Designing an antibody against pseudoazurin

The target is pseudoazurin from Campylobacterales: MTTKNLLALAFLAACSLAFAKDYEIKMLNKGAEGPMVFEPAFVHIQPGDTITFVATDPTHNARSVVIPAGAEKFQTPQTMMRNKGEKFTIKPNKEGVYVYECIPHTPMGMVGIFQVGKATNAAAINDGIFKQPKAKERLNKYIQQIKK

The starting antibody Fv, numbered sequentially along each chain, is: VH: DVQLQESGPSLVKPSQTLSLTCSVTGDSITSSVWSWIRKFPGNRLEYMGYVDDDGDSKYNPSLKSRISITRDTSKNQYYLDLNSVTTEDTATYYCANELEFYWGQGTLVTVSA VL: DIVLTQSPATLSVTPGNSVSLSCRASQSVDGYLHWYQQKSHESPRLLIKYADMLESGIPSRFSGSGSGTDFTLSINSVETEDFGMYFCQQTKLFPLTFGGGTKLEIK

This is the structural model for those sequences.
Amino acid sequence: MTTKNLLALAFLAACSLAFAKDYEIKMLNKGAEGPMVFEPAFVHIQPGDTITFVATDPTHNARSVVIPAGAEKFQTPQTMMRNKGEKFTIKPNKEGVYVYECIPHTPMGMVGIFQVGKATNAAAINDGIFKQPKAKERLNKYIQQIKK
Amino acid sequence: DVQLQESGPSLVKPSQTLSLTCSVTGDSITSSVWSWIRKFPGNRLEYMGYVDDDGDSKYNPSLKSRISITRDTSKNQYYLDLNSVTTEDTATYYCANELEFYWGQGTLVTVSA
Amino acid sequence: DIVLTQSPATLSVTPGNSVSLSCRASQSVDGYLHWYQQKSHESPRLLIKYADMLESGIPSRFSGSGSGTDFTLSINSVETEDFGMYFCQQTKLFPLTFGGGTKLEIK
């Protein structure tokens, strides 16, 4: 291979890595939908992308409740994220729908969904995941955004 | 800053309805969850219930069907109604923002013949 | 309902000394336990949220620790303004509940 061909191959590989995307989810005391929200509450990503939870308002957490088969559970560190602007990044590589919650604020509806690639476990995703009426109400809005 | 102020009668006769108002300033009552808490003589605190940002309420089972918590968003106020009171309902009543842990100053209500 | 038992009921201390107040839950509340101070004729004031997070504006001589069922509020070098009632509160399960309180008084 010529030196130009080696540089072109390395450039293409670097460009491929530069196209992995990070999706920020803000944890808020008050957002557009009301108190105690993740924003955005639904996001669709591809395998290789990352999710970053941001404690825009501190004293929130994010814990996985439903995950696709073979996926890793996640939870933000400590009982609650403590510092304004603190970040926690995950790389959910398994395709499917992930449902998560802020543990103490689920009764106020602080829940969210992200989808990685295809919705492989869509049949498992319904409002019965949560007992609390407010969480069910919000989850049902986000379920409608799941893409086939 | 958010401020909460309780108002209402300081004396209520047994069998009547105790009715209190919480006036909220510095924020909209549609942006949080708002509760009533009472402190009995002898320093026992009891959580009574809440009204949420959608106007839905939830009550301590200990108060059963005697309690109602409602709101008026146009006045930025929420309310406590406690039916069929007895002397055992004598307490200091607080309104509170449940999500941010703010409390009002409290109002003493005495139930006496 | 989750019962919170606070001990001791009364704690007498000379200013400058350090103290610890206990709150024990009848079942796990994980880390969803909060501490309040209430002085005579005042409303409760949040000191510690989520077991160990100091509330903004509260002096650093206050600290919290514990998880599950056993929780402690510590006050290093008690000051005269610290005397009053102390309550713990759990927010894991509805209805929310409070401990019976600890009275901190001057010795």

Every structure and outcome here is a computed prediction, and none has been confirmed by experiment.

Heavy-chain K58, in CDR-H2, has no steady contact with the target. Can you tell whether K58I improves or worsens predicted binding? It improves it, and this design becomes the baseline. The isoleucine rests against target Q132 and P133, which suggests that a nonpolar side chain can use a surface the flexible, charged lysine leaves open.

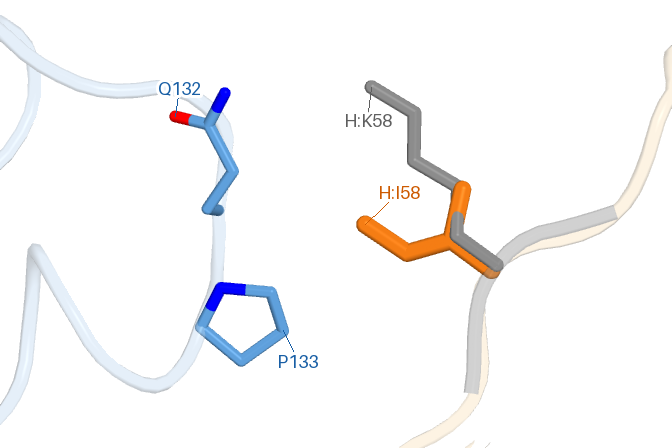
Heavy-chain K58I near target Q132 and P133, with the old binder laid onto the new pose, the old side chain gray, the new one orange and target residues blue. In every panel, a dashed line is a polar contact in that particular model; the text follows the consensus of the predictions, so the two can differ.

Heavy-chain D54, in CDR-H2, forms a salt bridge with target K134 but lies near the like-charged E137. Light-chain D52, in CDR-L2, pairs with target R82. Does heavy-chain D54E/light-chain D52W compromise modelled binding? Yes, severely, and the baseline stands. The variant cannot be placed reliably on the target, so no contacts explain the loss, and neither edit can be blamed alone.

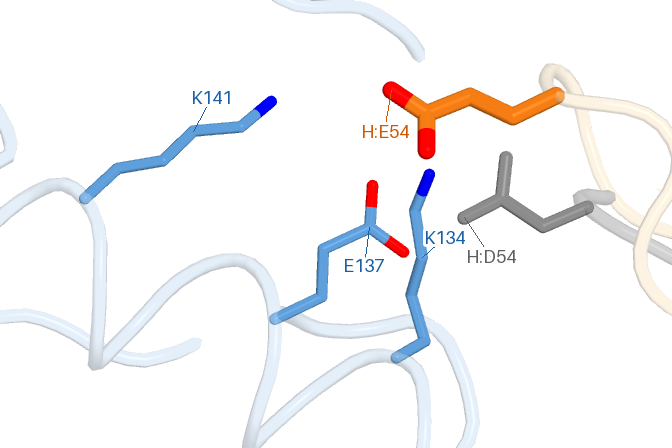
Heavy-chain D54E with target K134, E137 and K141.

Heavy-chain S31, in CDR-H1, only grazes target K30, P35 and M108, and light-chain G31, in CDR-L1, just reaches target T79. Does heavy-chain S31W/light-chain G31N bring stronger predicted binding? No, it weakens, and both edits are dropped. The tryptophan lies against target K30 and P35, while the asparagine brushes target Q78. Light-chain contacts with target T79 and M80 give way to others with M81 and P104, a rearrangement that may cost more than the added bulk gains.

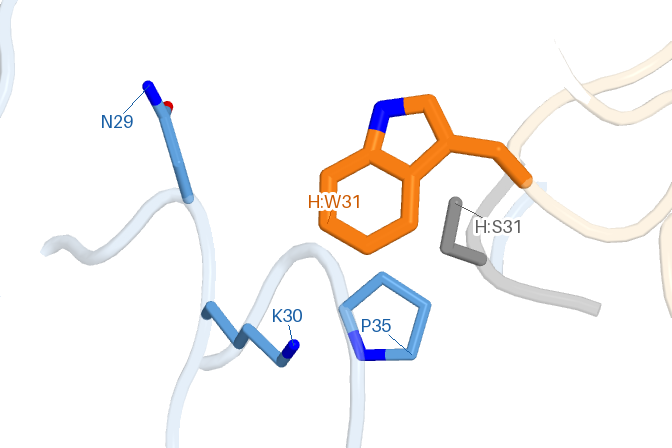
Heavy-chain S31W with target N29, K30 and P35.

Heavy-chain V33, in CDR-H1, touches target M108. Light-chain Y32, in CDR-L1, hydrogen-bonds to target N61 and covers T79, I103 and P104. Is heavy-chain V33F/light-chain Y32S predicted to improve or worsen binding? To improve it, and both edits join the baseline. The phenylalanine spans target P35, M108 and K134, while the serine only skims target P104. New salt bridges link heavy-chain D52 to target K134 and light-chain D30 to target R63. Together these gains plausibly outweigh the lost tyrosine contacts.

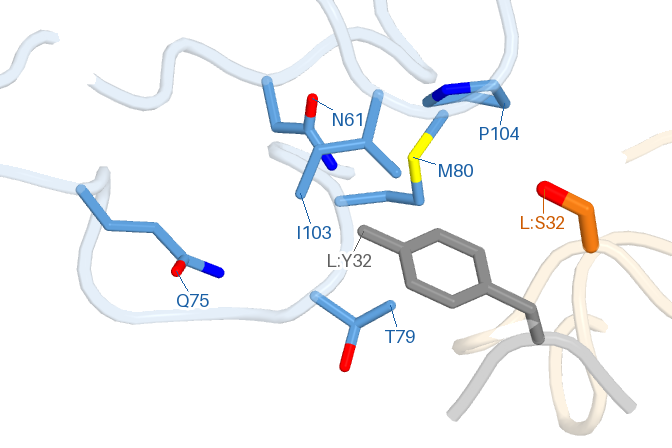
Light-chain Y32S with target N61, T79, I103 and P104 among the residues drawn.

Heavy-chain F33 now shares target P35 and K134 with heavy-chain D53, in CDR-H2, which touches the proline and forms a salt bridge with the lysine. Does heavy-chain F33V/D53Y compromise computed binding? Yes, so the baseline is kept. The valine holds only target M108. The tyrosine lies against target P35 and K134 and hydrogen-bonds to R138 and the M108 backbone, but heavy-chain I58 loses target P133. The new bonds apparently cannot make up for what the pair gives away.

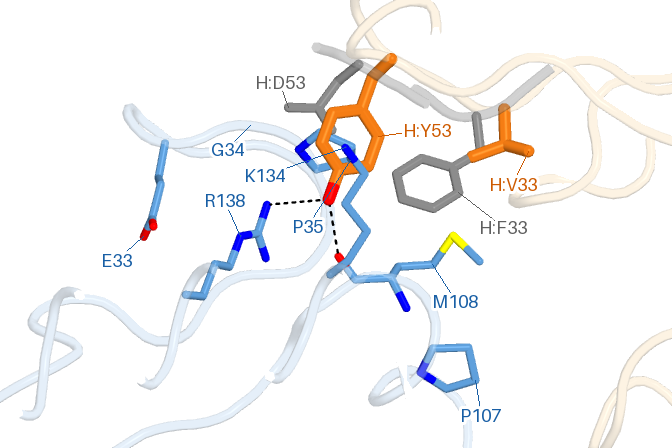
Heavy-chain F33V/D53Y with target residues including P35, M108, K134 and R138.

Heavy-chain D27, in CDR-H1, forms a salt bridge with target K30, as heavy-chain D54 does with target K134. Does heavy-chain D27N/D54Y strengthen modelled binding? No, it weakens it, and the pair is set aside. The asparagine has no steady partner, and the tyrosine hydrogen-bonds to the backbone of target E33. Losing both charge pairs probably outweighs any relief from repulsion by target E137.

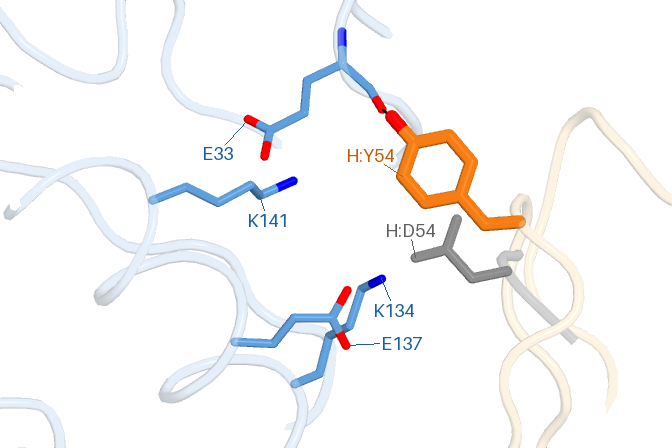
Heavy-chain D54Y with target E33, K134, E137 and K141.

Light-chain M53, in CDR-L2, lies against target T59, M80 and R82, while heavy-chain D53 pairs with target K134. Would you expect heavy-chain D53R/light-chain M53H to improve or worsen predicted binding? It worsens it greatly, leaving the baseline unchanged. No dependable arrangement of the complex emerges. An arginine facing target K134 could be repelled, but there are no contacts to confirm this, and the histidine may also contribute.

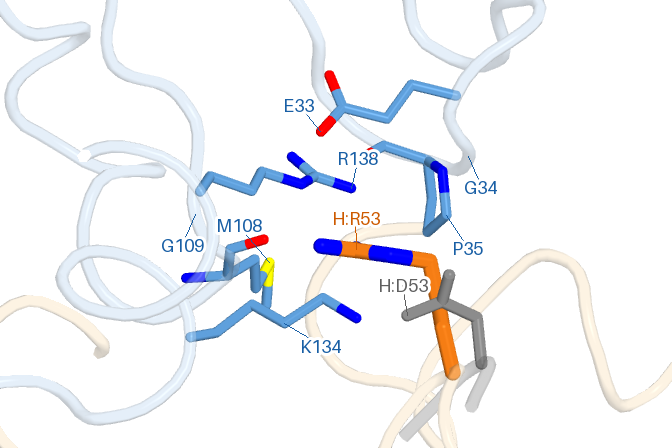
Heavy-chain D53R laid onto the earlier design's pose, with target residues including P35, K134 and R138.

The next trial again alters light-chain M53, along with the heavy-chain F33 ring over target P35, M108 and K134. Does heavy-chain F33H/light-chain M53L compromise predicted binding? Yes, and neither edit is kept. The histidine retains only target M108, and the leucine keeps target T59 and R82 but misses M80. A smaller, more polar ring and a shorter side chain may each cover their patch less well.

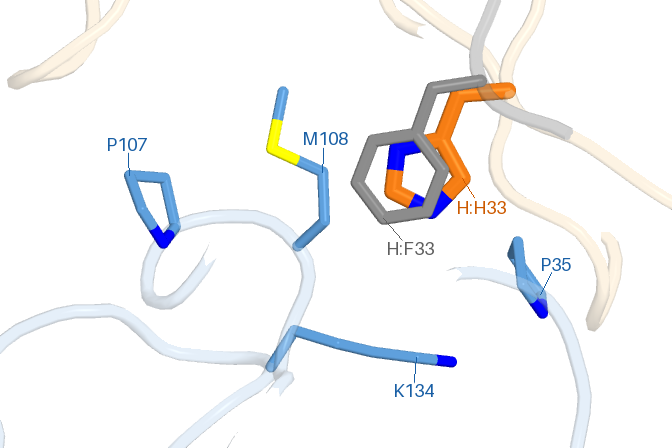
Heavy-chain F33H with target P35, P107, M108 and K134.

Heavy-chain D56, in CDR-H2, sits near the like charge of target E137, and light-chain D52 still pairs with target R82. Does heavy-chain D56Y/light-chain D52W bring stronger computed binding? No, it roughly matches the baseline, which stays. The tyrosine finds no steady contact, while the tryptophan lies along target Q78, M81 and R82. New packing and less repulsion may offset the lost salt bridge. Since the tryptophan is tolerated here, suspicion for the earlier severe loss shifts toward heavy-chain D54E or that particular combination.

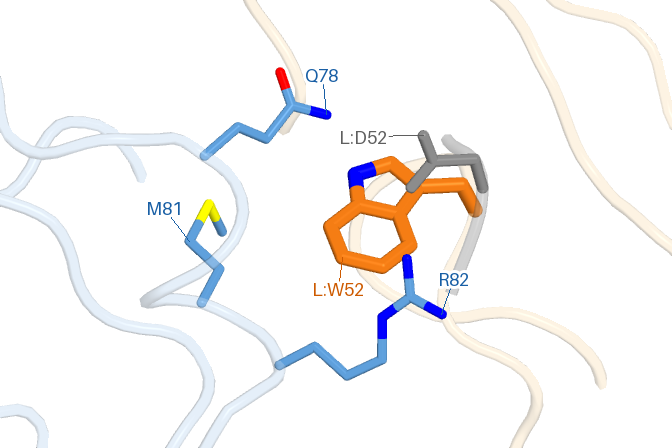
Light-chain D52W with target Q78, M81 and R82.

Take heavy-chain D56 again, near target E137, and heavy-chain F33, across target P35, M108 and K134. Does heavy-chain F33V/D56S improve or worsen modelled binding? It worsens it, and the baseline holds. The valine reaches only target P35, and the serine makes no lasting contact. Both trials that restore valine fare worse, which points toward the missing ring, although neither isolates it.

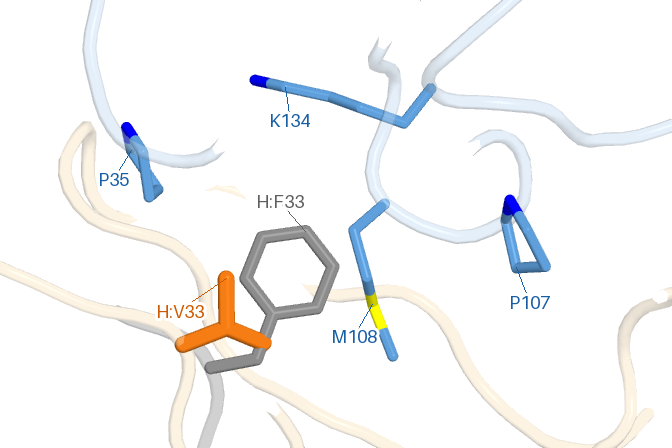
Heavy-chain F33V with target P35, P107, M108 and K134.

Neither heavy-chain E98, in CDR-H3, nor light-chain L96, in CDR-L3, touches the target consistently. Does heavy-chain E98Y/light-chain L96T compromise predicted binding? No, it is an improvement, and both edits are carried forward. The tyrosine settles against target M108, while the threonine still has no steady contact. Aromatic rings pair well with methionine, so the tyrosine is a plausible cause, though an indirect effect of the threonine cannot be excluded.

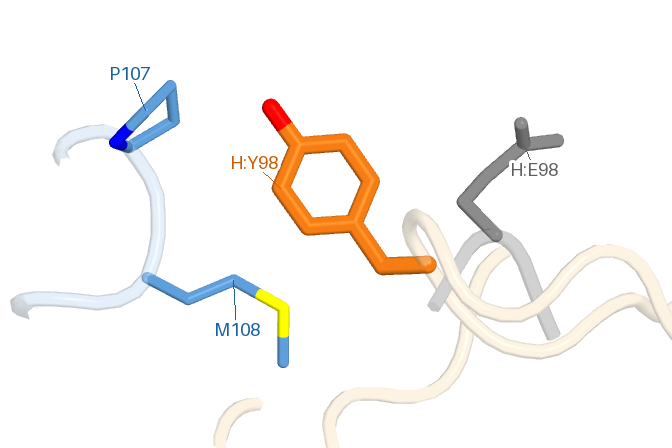
Heavy-chain E98Y with target P107 and M108.

In this baseline, heavy-chain F33 still meets target P35, M108 and K134. Does F33M, on its own, bring stronger modelled binding? No, it weakens, and phenylalanine stays. Methionine touches the same target residues, so the contacts do not explain the difference. Perhaps a rigid, flat ring fits this surface better than a flexible chain.

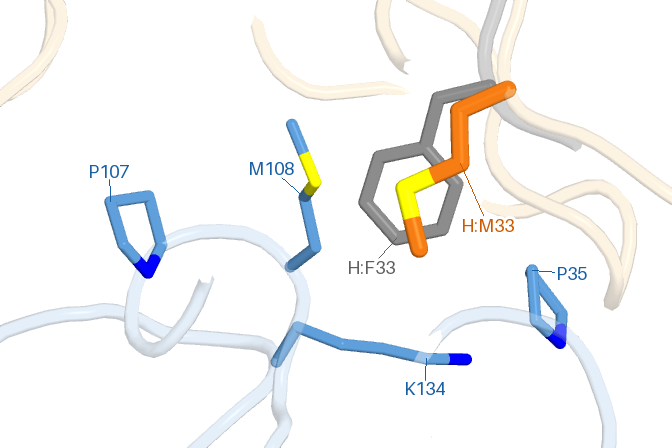
Heavy-chain F33M with target P35, P107, M108 and K134.

Heavy-chain Y98 rests on target M108. Light-chain D30, in CDR-L1, forms a salt bridge with target R63 and touches I103. Can you tell whether heavy-chain Y98V/light-chain D30P improves or worsens computed binding? It worsens it, and the edits are discarded. The valine scarcely reaches target M108, and the proline keeps target I103 without the salt bridge. Lost cover over the methionine, or a loop constrained by proline, could be responsible.

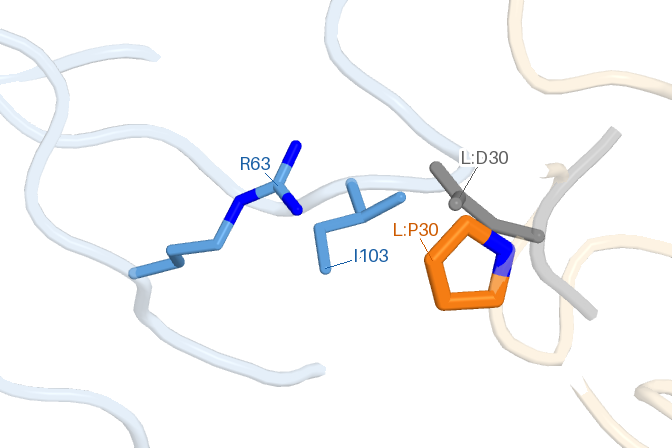
Light-chain D30P with target R63 and I103.

Heavy-chain I58 touches target P133, and light-chain D30 still engages target R63 and I103. Does heavy-chain I58L/light-chain D30Y compromise predicted binding? No, it improves it, and this becomes the baseline. The leucine keeps target P133, and the tyrosine lies against target I103. The salt bridge to target R63 thus appears dispensable. A better nonpolar fit is possible, but neither residue gains a new partner, so the contacts leave the gain unexplained.

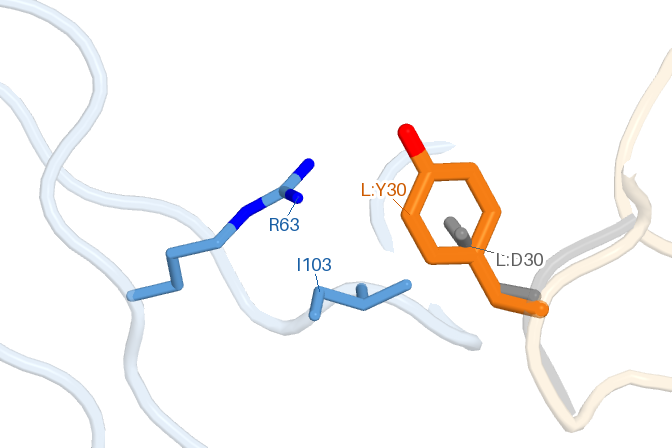
Light-chain D30Y with target R63 and I103.

Light-chain T91, in CDR-L3, lightly brushes target P107, while heavy-chain F33 covers target P35, M108 and K134. Does heavy-chain F33Y/light-chain T91S strengthen modelled binding? No, it weakens it, and the baseline remains. The serine makes the same faint contact. The tyrosine keeps target P35 and M108 but loses K134, and heavy-chain L58 leaves target P133. The added hydroxyl may disturb a close fit, though it is not tested alone.

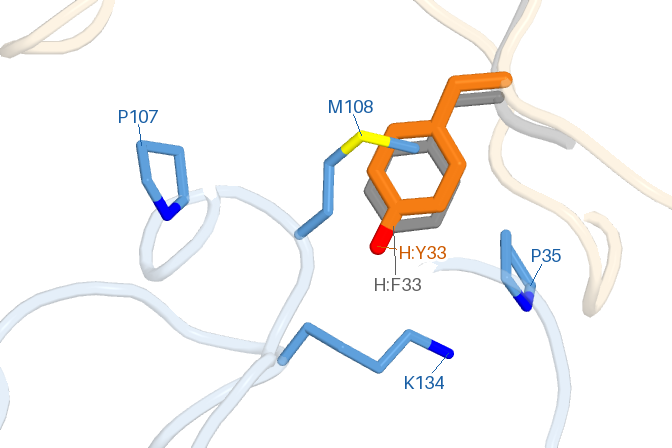
Heavy-chain F33Y with target P35, P107, M108 and K134.

The best design overall carries heavy-chain V33F/K58L/E98Y and light-chain D30Y/Y32S/L96T, and is predicted to bind far better than the start: VH: DVQLQESGPSLVKPSQTLSLTCSVTGDSITSSFWSWIRKFPGNRLEYMGYVDDDGDSLYNPSLKSRISITRDTSKNQYYLDLNSVTTEDTATYYCANYLEFYWGQGTLVTVSA VL: DIVLTQSPATLSVTPGNSVSLSCRASQSVYGSLHWYQQKSHESPRLLIKYADMLESGIPSRFSGSGSGTDFTLSINSVETEDFGMYFCQQTKLFPTTFGGGTKLEIK

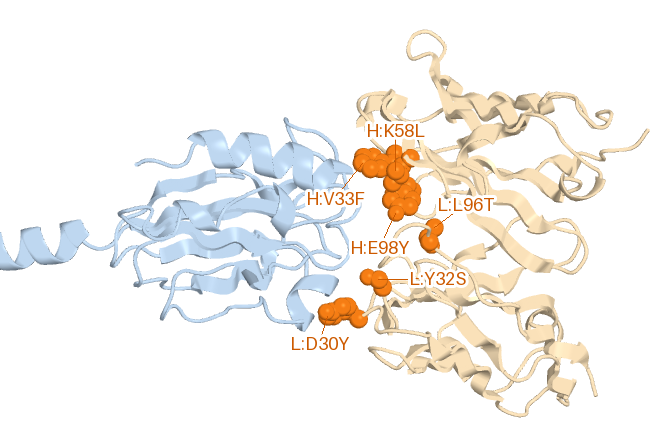
The whole final complex, with the target pale blue, the binder pale orange and the side chains that differ from the start as orange spheres.

So what does this target want from a binder? The predictions favor nonpolar cover over target P35 and M108, with phenylalanine at heavy-chain 33 spanning both and heavy-chain Y98 and L99 against the methionine. They also favor leucine or isoleucine at heavy-chain 58, against target P133. In the best design, light-chain Y30 meets target I103, with a small serine nearby at light-chain 32. Light-chain Y50 covers target T59, M81 and P104 and hydrogen-bonds to H105, while light-chain M53 lies against target T59 and R82.

Beside this packing, the predictions favor aspartates at heavy-chain 52, 53 and 54, gathered around target K134. The salt bridges to target R63 and R82 look more negotiable. The changes to avoid are valine, histidine, methionine or tyrosine at heavy-chain 33, and replacement of heavy-chain D53, heavy-chain D54 or light-chain M53. Of these, only the methionine at heavy-chain 33 is tested alone, so the other cautions rest on paired edits.